# Side-chain replacements in a nanobody against a GyrI-like protein

The starting design was a nanobody of 123 residues, modelled against a GyrI-like domain-containing protein from Paenibacillus.

Target sequence: MELYILENTRTNNFIDPDMYSKITGIWQNVQGRPEVANMVIYGVYHNYESNYKGDYDLSIATSSFNTAKKLTVSEQGYTIFKVDRSKENGVFEAWQHIWALEESGELDRTYTLDYEKYDVNGEIEIFIAVNRD

Starting nanobody sequence: QVQLQESGGGLVQAGGSLRLSCTASGRTDSIYSMGWFRQAPGKEREFVATVILINDDTDYADSVKGRFTISRDNAKNTVYLQMNSLKPEDTAVYYCAANAGPGALPEELKLYWGQGTQVTVSS

Computed backbone of the complex, before any changes:
Amino acid sequence: MELYILENTRTNNFIDPDMYSKITGIWQNVQGRPEVANMVIYGVYHNYESNYKGDYDLSIATSSFNTAKKLTVSEQGYTIFKVDRSKENGVFEAWQHIWALEESGELDRTYTLDYEKYDVNGEIEIFIAVNRD
Amino acid sequence: QVQLQESGGGLVQAGGSLRLSCTASGRTDSIYSMGWFRQAPGKEREFVATVILINDDTDYADSVKGRFTISRDNAKNTVYLQMNSLKPEDTAVYYCAANAGPGALPEELKLYWGQGTQVTVSS
């Protein structure tokens, strides 16, 4: 699958005082584009410094039209977590679950490229790259 | 909404110690880390220390390692910053921060700040 980058930022969930403004800023830029209103949008985590505690790139991307920068994403090697959108903090709860499984050794993440898929119907799925045994 | 209440700042001589505290109240169920940042006059806000709430892992800026210790009391939703061997360059406004809602979705993402507490280290 090829994803085309619309916006990109680099941040850290724990130590970057500008994390909130960076992430909300790239989303505001995408949301200001009328062409994306009816498209599947991807939030792509890549170029990890280390694990979930380190620096990473967040790209907002589309598969619906080409841009100057693209990511090639495998169709295999993912564990998929469906987000409960009936909950106010559904995406957060999914990430906490992912981090908890990782900490317990039940999820063996590769930290190559992970993504959130935002479907046009409002469904959200988180794709976590994992080692195969 | 999350409210952060800081205390413990003040004036201290070089080599002295202070202990800052920060208590979170309100809707705290989405907070994944709490920590401290500081801003000296004319400088950008910089990271000092953080604790990750799921496993109590901590991290520190290089400039404070070995001198500052972050800890927490889960029963009180409170984090502490023990500041030892204080130097004049530690003079700053210290801000408590709470990070909530990891992930790309902006409506869940929050970064809460306290009002700040002044720490002044005299030579």
């Amino acid at each position: 699958m090829e994803l085309y980058i619309l916006e990109n930022t680099r941040t850290n969930n724990f130590i970057d005082p500008d994390m909130y403004s960076k992430i909300t800023g790239i989303w505001q830029n995408v949301q200001g584009r009328p062409e994306v209103a009816n498209m599947v949008i991807y939030g792509v985590y890549h170029n990890y410094e280390s694990n979930y505690k380190g620096d990473y790139d967040l790209s907002i991307a589309t598969s619906s039209f080409n841009t100057a920068k693209k990511l090639t994403v495998s169709e295999q090697g993912y564990t998929i977590f469906k987000v409960d959108r009936s909950k106010e903090n559904g995406v957060f709860e999914a990430w906490q679950h992912i981090w908890a499984l990782e900490e317990s050794g039940e999820l063996d993440r590769t930290y190559t490229l992970d993504y959130e898929k935002y479907d046009v119907n409002g469904e959200i799925e988180i794709f976590i790259a994992v080692n195969r045994d | 909404q999350v409210q952060l209440q800081e205390s413990g700042g003040g004036l201290v001589q070089a080599g002295g110690s202070l202990r800052l505290s920060c208590t979170a109240s309100g809707r705290t169920d989405s907070i994944y880390s709490m920590g401290w940042f500081r801003q000296a006059p004319g400088k950008e806000r910089e990271f000092v220390a953080t604790v990750i709430l799921i496993n109590d892992d901590t991290d520190y800026a290089d400039s404070v390692k070995g001198r500052f210790t972050i800890s927490r009391d889960n029963a009180k939703n409170t984090v502490y910053l023990q500041m030892n061997s204080l130097k004049p360059e530690d003079t700053a406004v210290y801000y408590c921060a709470a990070n909530a809602g990891p992930g790309a979705l902006p409506e869940e993402l929050k970064l809460y700040w306290g009002q700040g507490t002044q720490v002044t280290v005299s030579s």

Every structure and every judgement of binding here came from computation, not measurement. Residues are numbered sequentially along each chain, without an antibody numbering scheme.

All three binding loops met the target. In the nanobody's CDR1, Arg27 formed a salt bridge with target Glu88, and Tyr32 lay among aromatic rings. In CDR2, Asn55 hydrogen-bonded to target Tyr52 and Glu103, while Asp57 paired with target Lys53. In CDR3, the backbone of Ala104 hydrogen-bonded to target Trp27, Tyr45 and Glu116, and Glu108 engaged the backbone of a target helix. Framework residues Phe37, Phe47 and Trp113 covered the target loop from Ile15 to Pro17.

Each candidate was built on the working design, the best found up to that point, and compared with it. All replacements were in the nanobody.

## S30G/D59G/E108D

Carrying S30G/D59G/E108D, the nanobody was predicted to bind far worse than the starting design. Glu108 had hydrogen-bonded to the backbone of target Gly90, Val91 and Phe92, Ser30 had rested against that phenylalanine, and Asp59 had grazed target Ile15. The shorter aspartate may have fallen short of the helix, but the candidate could not be placed reliably, so the cause remained uncertain.

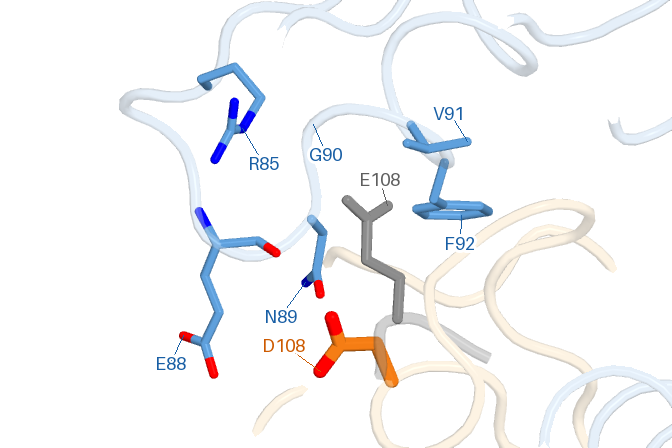
E108D is shown near target Gly90, Val91 and Phe92, with the old side chain gray, the new one orange and target residues blue. Dashes in these pictures mark polar contacts in a single prediction; the text goes by what most predictions agree on, which may be fewer bonds.

## I52T/L109P

For I52T/L109P, the computed verdict was a severely impaired binder. Ile52 had leaned against target Phe14 and Lys53, which threonine only brushed. Pro109 retained target Met19 and Ile23 but lost Tyr20. Both replacements gave up nonpolar contact, and proline may also have strained CDR3, since neighbouring Glu108 lost its hydrogen bond to target Val91.

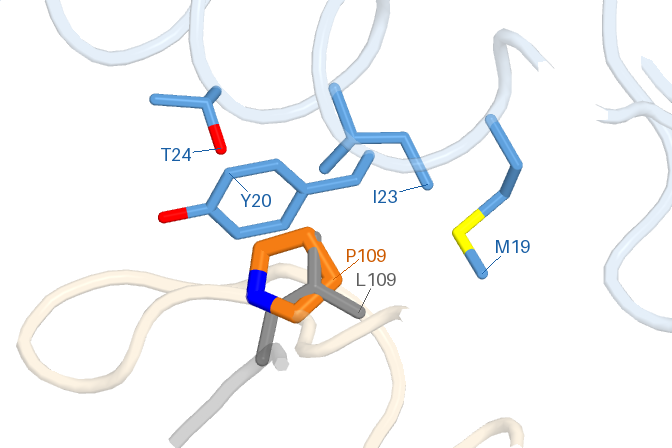
L109P is shown beside target Met19, Tyr20 and Ile23.

## G103N/A104V

Set against the working design, G103N/A104V was far inferior in predicted binding. Gly103 had made only faint contacts, whereas asparagine hydrogen-bonded to target Asn13 and Tyr56. Val104 touched more of the target than alanine had, but lost the backbone hydrogen bonds to target Tyr45 and Glu116. Added bulk at either position may have displaced the loop from these partners.

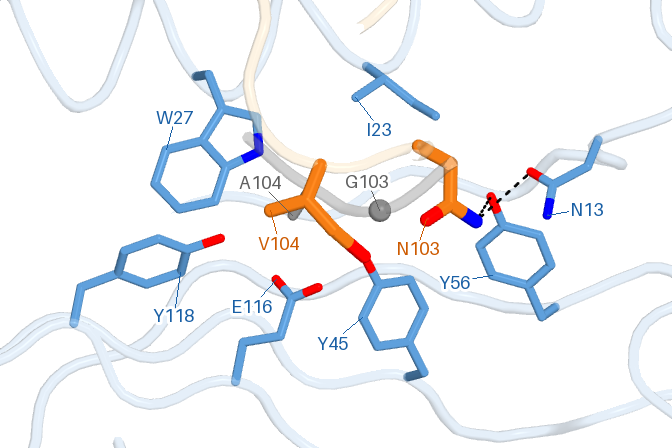
G103N and A104V are shown among target Asn13, Trp27, Tyr45 and Glu116.

## Y32S/L111R

With Y32S/L111R, the prediction came down to better binding. Ser32 kept contact with target Phe92 but gave up the tyrosine's contacts with target Asn13, Phe14 and Trp99. The backbone of that asparagine now hydrogen-bonded to nanobody Asn99 instead. Arg111 lay against target Tyr20, as leucine had, and added a hydrogen bond to the backbone of target Asp16. Either relief of crowding or the new polar contacts could have helped. This candidate became the working design.

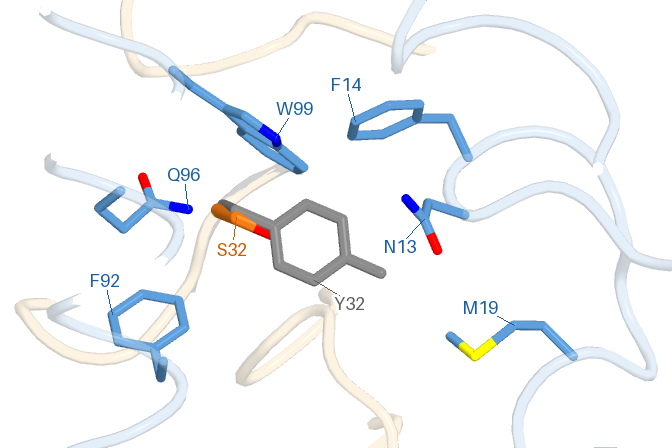
Y32S is shown near target Asn13, Phe14, Phe92 and Trp99.

## S30L/G103M

Modelling S30L/G103M suggested much poorer binding. Leu30 firmed up serine's light contacts with target Asn89 and Phe92, and Met103 reached target Asn13, Tyr45, Tyr56 and Trp95. However, nanobody Ala104 and Leu105 lost backbone hydrogen bonds to target Glu116 and Tyr118, respectively. The extra packing apparently could not make up for a disturbed loop.

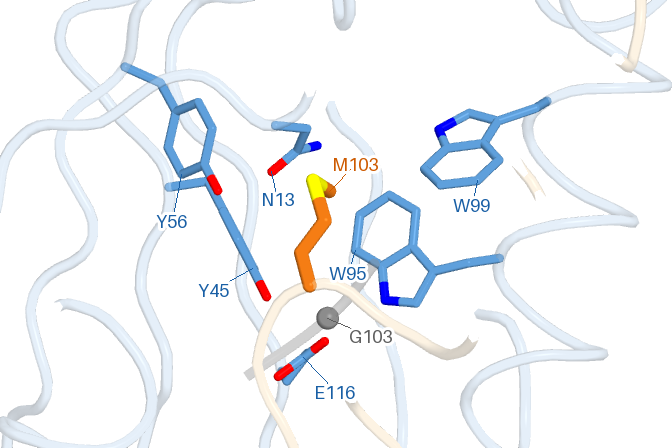
G103M is shown among target Asn13, Tyr45, Tyr56 and Trp95.

## P102R/G103R

Carrying P102R/G103R, the nanobody was expected to bind far worse than the working design. Arg102 kept proline's contacts with target Trp95 and Trp99 but brought its positive charge close to target Arg109. Arg103 found little purchase, and nanobody Ala104 lost its backbone bonds to target Tyr45 and Glu116. Repulsion and crowding were both plausible causes.

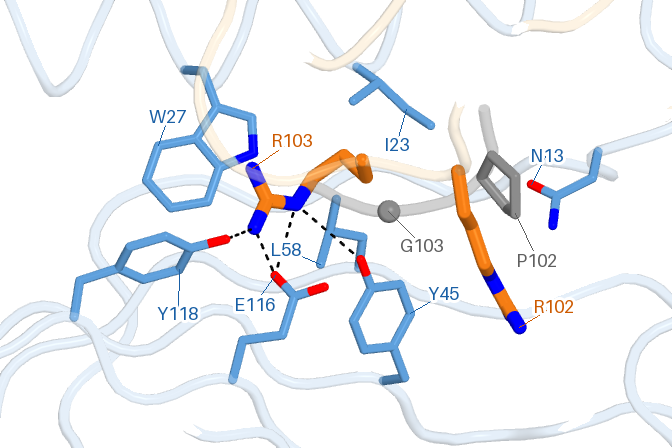
P102R and G103R are shown near target Asn13, Tyr45 and Glu116.

## S30D/N99L

The predicted verdict on S30D/N99L was an impaired binder. Asp30 gained a hydrogen bond to target Asn89 but approached the like charge of target Glu93. Leu99 touched target Asn13 and Phe14, yet its hydrocarbon side chain could not reproduce asparagine's hydrogen bond to the target backbone. Either cost might have outweighed the new contacts.

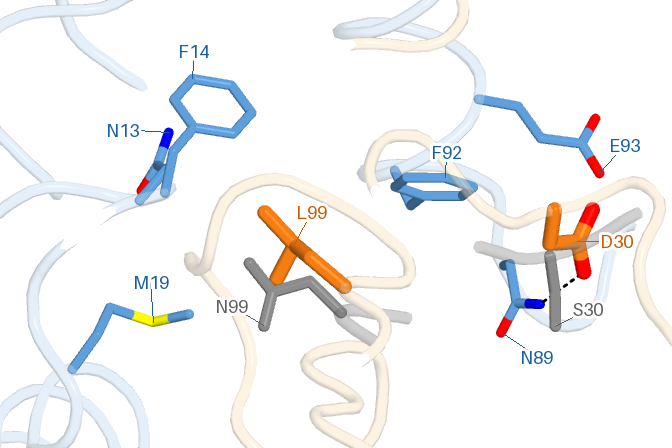
S30D and N99L are shown with target Asn13, Phe14, Asn89 and Glu93.

## E108T/R111Y

Compared with the working design, E108T/R111Y showed inferior computed binding. Thr108 still touched target Val91 but made none of glutamate's hydrogen bonds to the helix. Tyr111 lay against target Met19 and Tyr20, without arginine's bond to target Asp16. The start of a helix exposes backbone NH groups that suit a carboxylate, so losing Glu108 was a likely, though not isolated, cost.

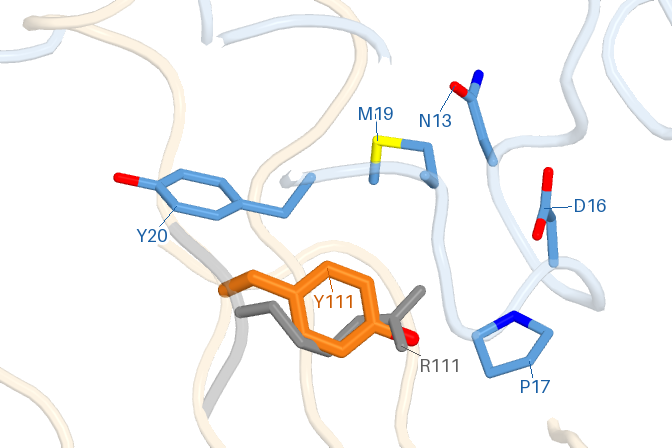
R111Y is shown beside target Asp16, Met19 and Tyr20.

## E107Q/L109I/R111L

For E107Q/L109I/R111L, the upshot was about the same predicted binding. Glu107 had only skimmed target Arg85, and glutamine found no lasting partner. Ile109 preserved leucine's contacts with target Met19, Tyr20 and Ile23. Leu111 kept target Tyr20 but lost the bond to Asp16, which suggested that this bond was dispensable. The working design was retained.

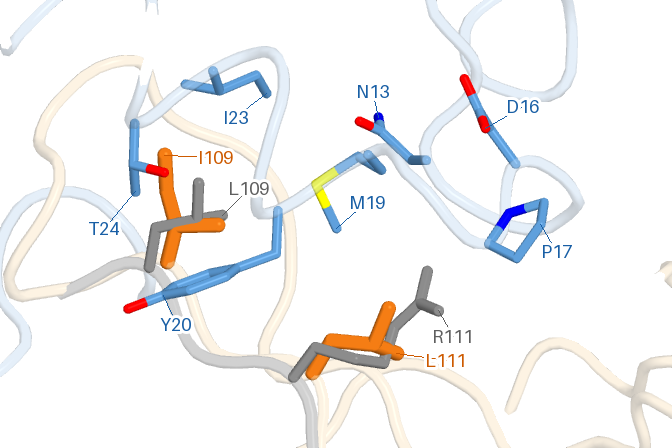
L109I and R111L are shown with target Asp16, Met19, Tyr20 and Ile23.

## I31L/I52F/G103Y

Calculations on I31L/I52F/G103Y pointed to much poorer binding. Position 31 remained peripheral, and Phe52 met target Phe14 and Lys53 as isoleucine had. Tyr103 pressed against target Asn13 and the nearby aromatic rings, but nanobody Ala104 lost its hold on target Trp27, and nanobody Asn55 its bond to target Tyr52. Once again, filling position 103 coincided with a loss at 104.

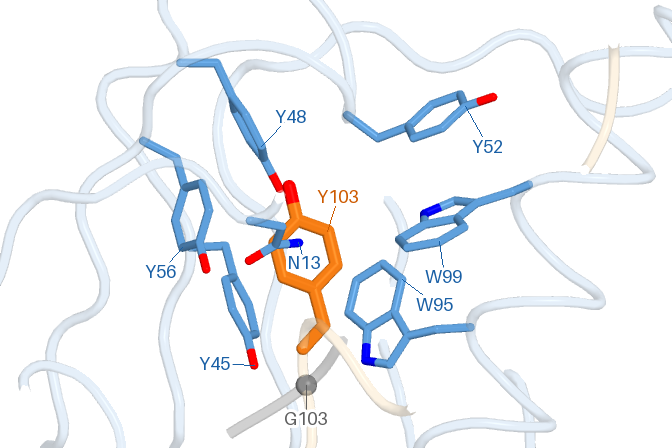
G103Y is shown among target Tyr45, Tyr56, Trp95 and Trp99.

## S30N/I31T

Carrying S30N/I31T, the nanobody was predicted to bind like the working design. Asn30 sat more closely against target Phe92 than serine had, while Thr31, like isoleucine, only grazed the ring. This edge of the interface appeared tolerant, and neither replacement was kept.

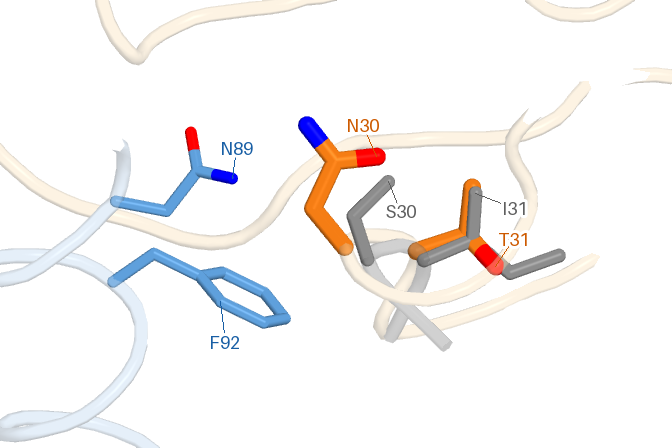
S30N and I31T are shown beside target Asn89 and Phe92.

## P102S/G103S

On P102S/G103S, the modelled verdict was a greatly impaired binder. Ser102 retained target Trp99 but lost Trp95. Ser103 settled against target Val91, while nanobody Leu105 lost contact with that valine. Even small polar residues suited this stretch poorly, perhaps because 102 needed nonpolar surface, or because the loop relied on backbone angles that glycine adopts most easily.

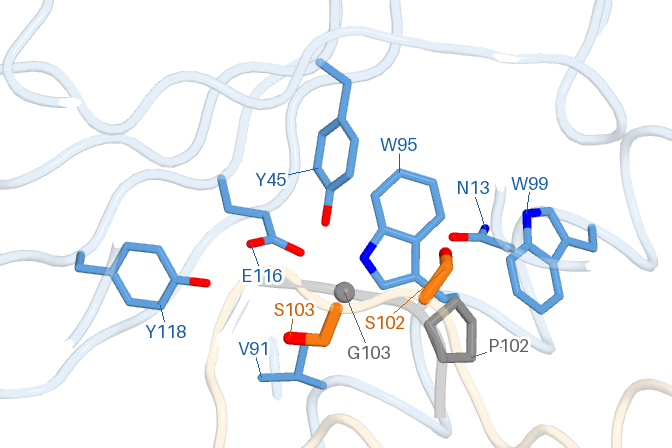
P102S and G103S are shown near target Val91, Trp95 and Trp99.

## I54L/A104S

Set against the working design, I54L/A104S was superior in predicted binding. Leu54 covered target Trp99 and Ala100, as isoleucine had. Ser104 preserved alanine's backbone hydrogen bonds and added side-chain bonds to target Trp27, Glu116 and Tyr118. A hydroxyl small enough to fit without dislodging the loop offered the likelier explanation, although the replacements were not tested separately. Both were carried forward.

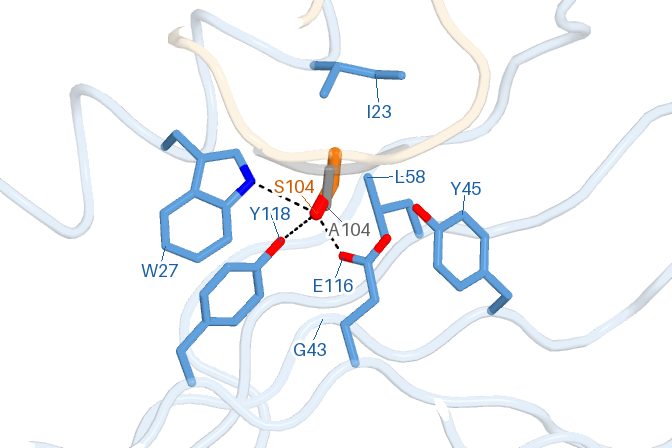
A104S is shown among target Trp27, Tyr45, Glu116 and Tyr118.

## S30N/I31T with Leu54 and Ser104

Tried on the updated design, S30N/I31T amounted to about the same computed binding. Asn30 rested against target Asn89 and Phe92, and Thr31 stayed marginal, while nanobody Ser32 lost its packing against that phenylalanine. Contact seemed merely to shift within CDR1, and the working design stood.

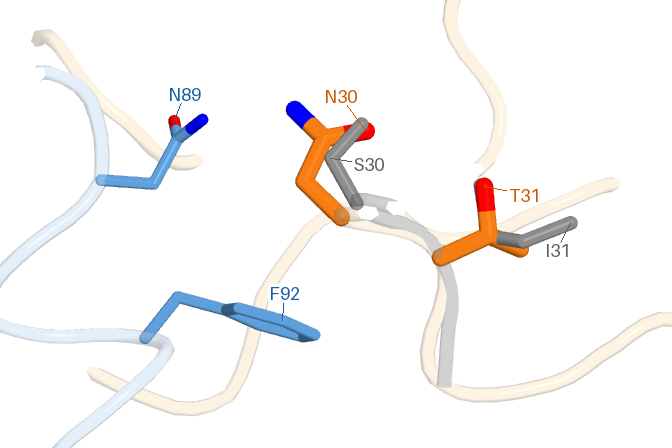
S30N and I31T are shown with target Asn89 and Phe92.

## S30T/P102L/L105D

Modelling S30T/P102L/L105D suggested better binding. Thr30 remained as loosely engaged as serine. Leu102 kept proline's contacts with target Phe92, Trp95 and Trp99 and extended to Gln96. Asp105 still lay against target Val91 and Tyr118 and, unlike leucine, formed a salt bridge with target Arg85. Fuller packing, the charge pair or both may have outweighed the losses, which included the bond from nanobody Ser104 to target Tyr118. All three replacements entered the working design.

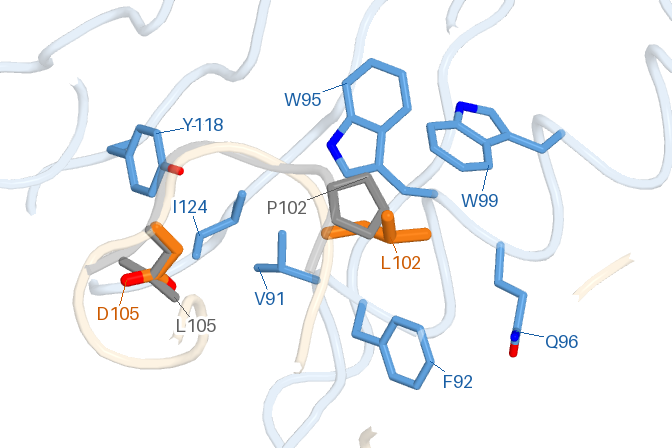
P102L and L105D are shown among target Val91, Phe92, Trp95, Trp99 and Tyr118.

## D29S/D57E/L109V

Carrying D29S/D57E/L109V, the nanobody was predicted to bind far worse. Position 29 stayed peripheral, and Glu57 reproduced aspartate's salt bridge with target Lys53, still near the like charge of target Glu103. The clearest change was at 109, where valine lost leucine's packing against target Tyr20 and Ile23. It may have been too short, though the contacts hardly explained so large a decline.

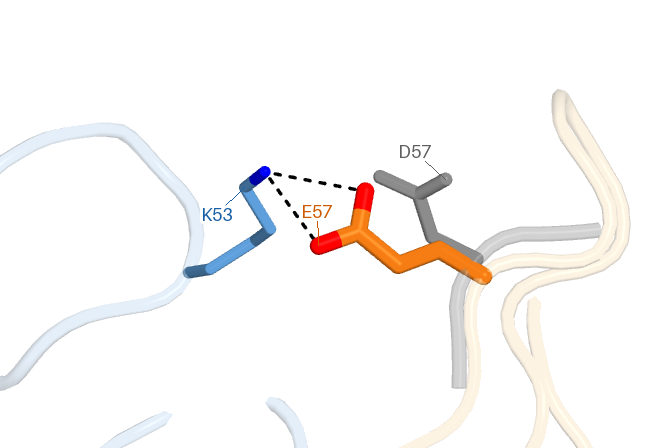
D57E is shown beside target Lys53.

## S32F/I52L

The computed verdict for S32F/I52L was a heavily impaired binder. Phe32 regained the old tyrosine's packing against target Asn13, Phe14, Phe92 and Trp99, and Leu52 added target Tyr52 to isoleucine's partners. Meanwhile, nanobody Phe37, Arg45 and Thr50 lost contact with target Asp16, Pro17 and Phe14, respectively. A ring at 32 may have pushed that target loop away, although Leu52 could also have contributed.

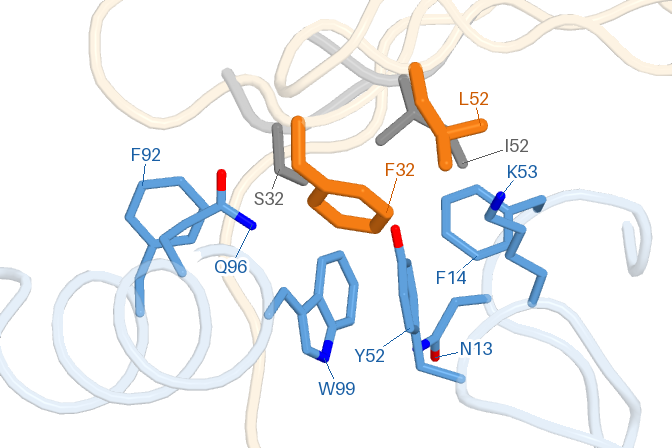
S32F and I52L are shown with target Phe14, Tyr52, Lys53 and Trp99.

## T30G/L102P/S104A

Weighed against the working design, T30G/L102P/S104A was inferior in predicted binding. Gly30 made the same faint contacts as threonine. Pro102 no longer reached target Gln96, and Ala104 lacked the hydroxyl that had bonded to target Trp27 and Glu116. The result supported keeping Leu102 and Ser104, without separating their contributions.

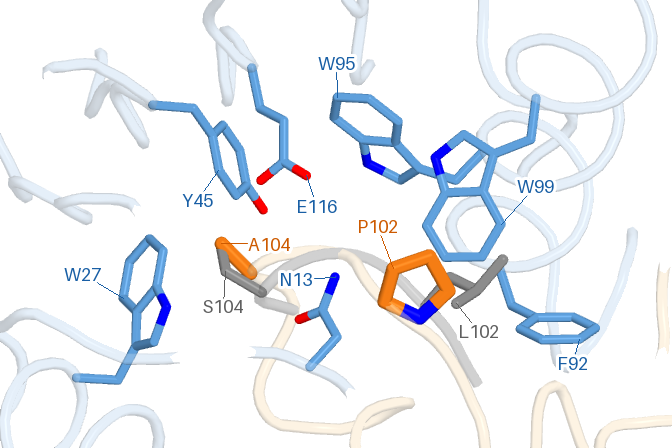
L102P and S104A are shown among target Trp27, Trp95, Trp99 and Glu116.

## The resulting design

The best design overall carried S30T/Y32S/I54L/P102L/A104S/L105D/L111R. Its interface was modelled with confidence, and it was predicted to bind far better than the starting nanobody.

Final nanobody sequence: QVQLQESGGGLVQAGGSLRLSCTASGRTDTISSMGWFRQAPGKEREFVATVILLNDDTDYADSVKGRFTISRDNAKNTVYLQMNSLKPEDTAVYYCAANAGLGSDPEELKRYWGQGTQVTVSS

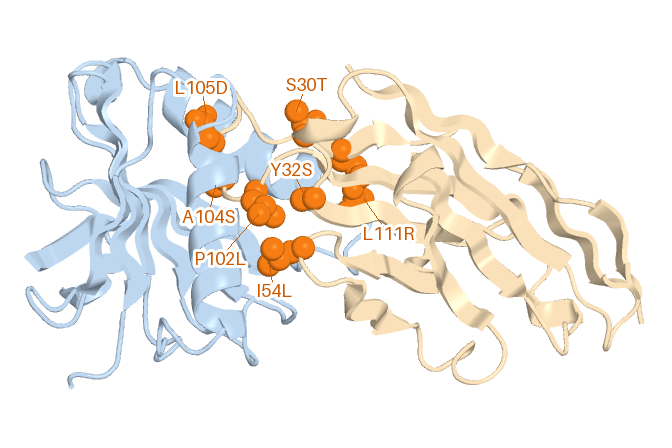
The whole final complex is shown with the target pale blue, the nanobody pale orange and side chains that differ from the start as orange spheres.

## What this target asked of a binder

The predictions favored a closely seated CDR3. Its preferred arrangement placed nonpolar Leu102 against target Phe92, Trp95 and Trp99, glycine at 103, and a small Ser104 hydrogen-bonding to target Trp27, Tyr45 and Glu116. Nanobody Asp105 paired with target Arg85, Glu108 reached the helix backbone beginning at target Gly90, and leucine or isoleucine at 109 covered target Tyr20 and Ile23.

Around this core, the favored designs had a small residue at nanobody position 32, a hydrogen-bonding asparagine at 99, isoleucine at 52, an aliphatic side chain at 54, and Asp57 opposite target Lys53. Positions 30 and 31 tolerated modest neutral replacements, and 111 accepted arginine or leucine.

The predictions disfavored candidates with any of the side chains tried at 103, arginine or serine at 102, valine at 104, a shortened residue at 108, proline or valine at 109, or an aromatic ring at 32. Because replacements came in groups, these preferences remained inferences. The recurring pattern was that added packing did not improve predicted binding when it came at the expense of the hydrogen bonds made by the CDR3 backbone.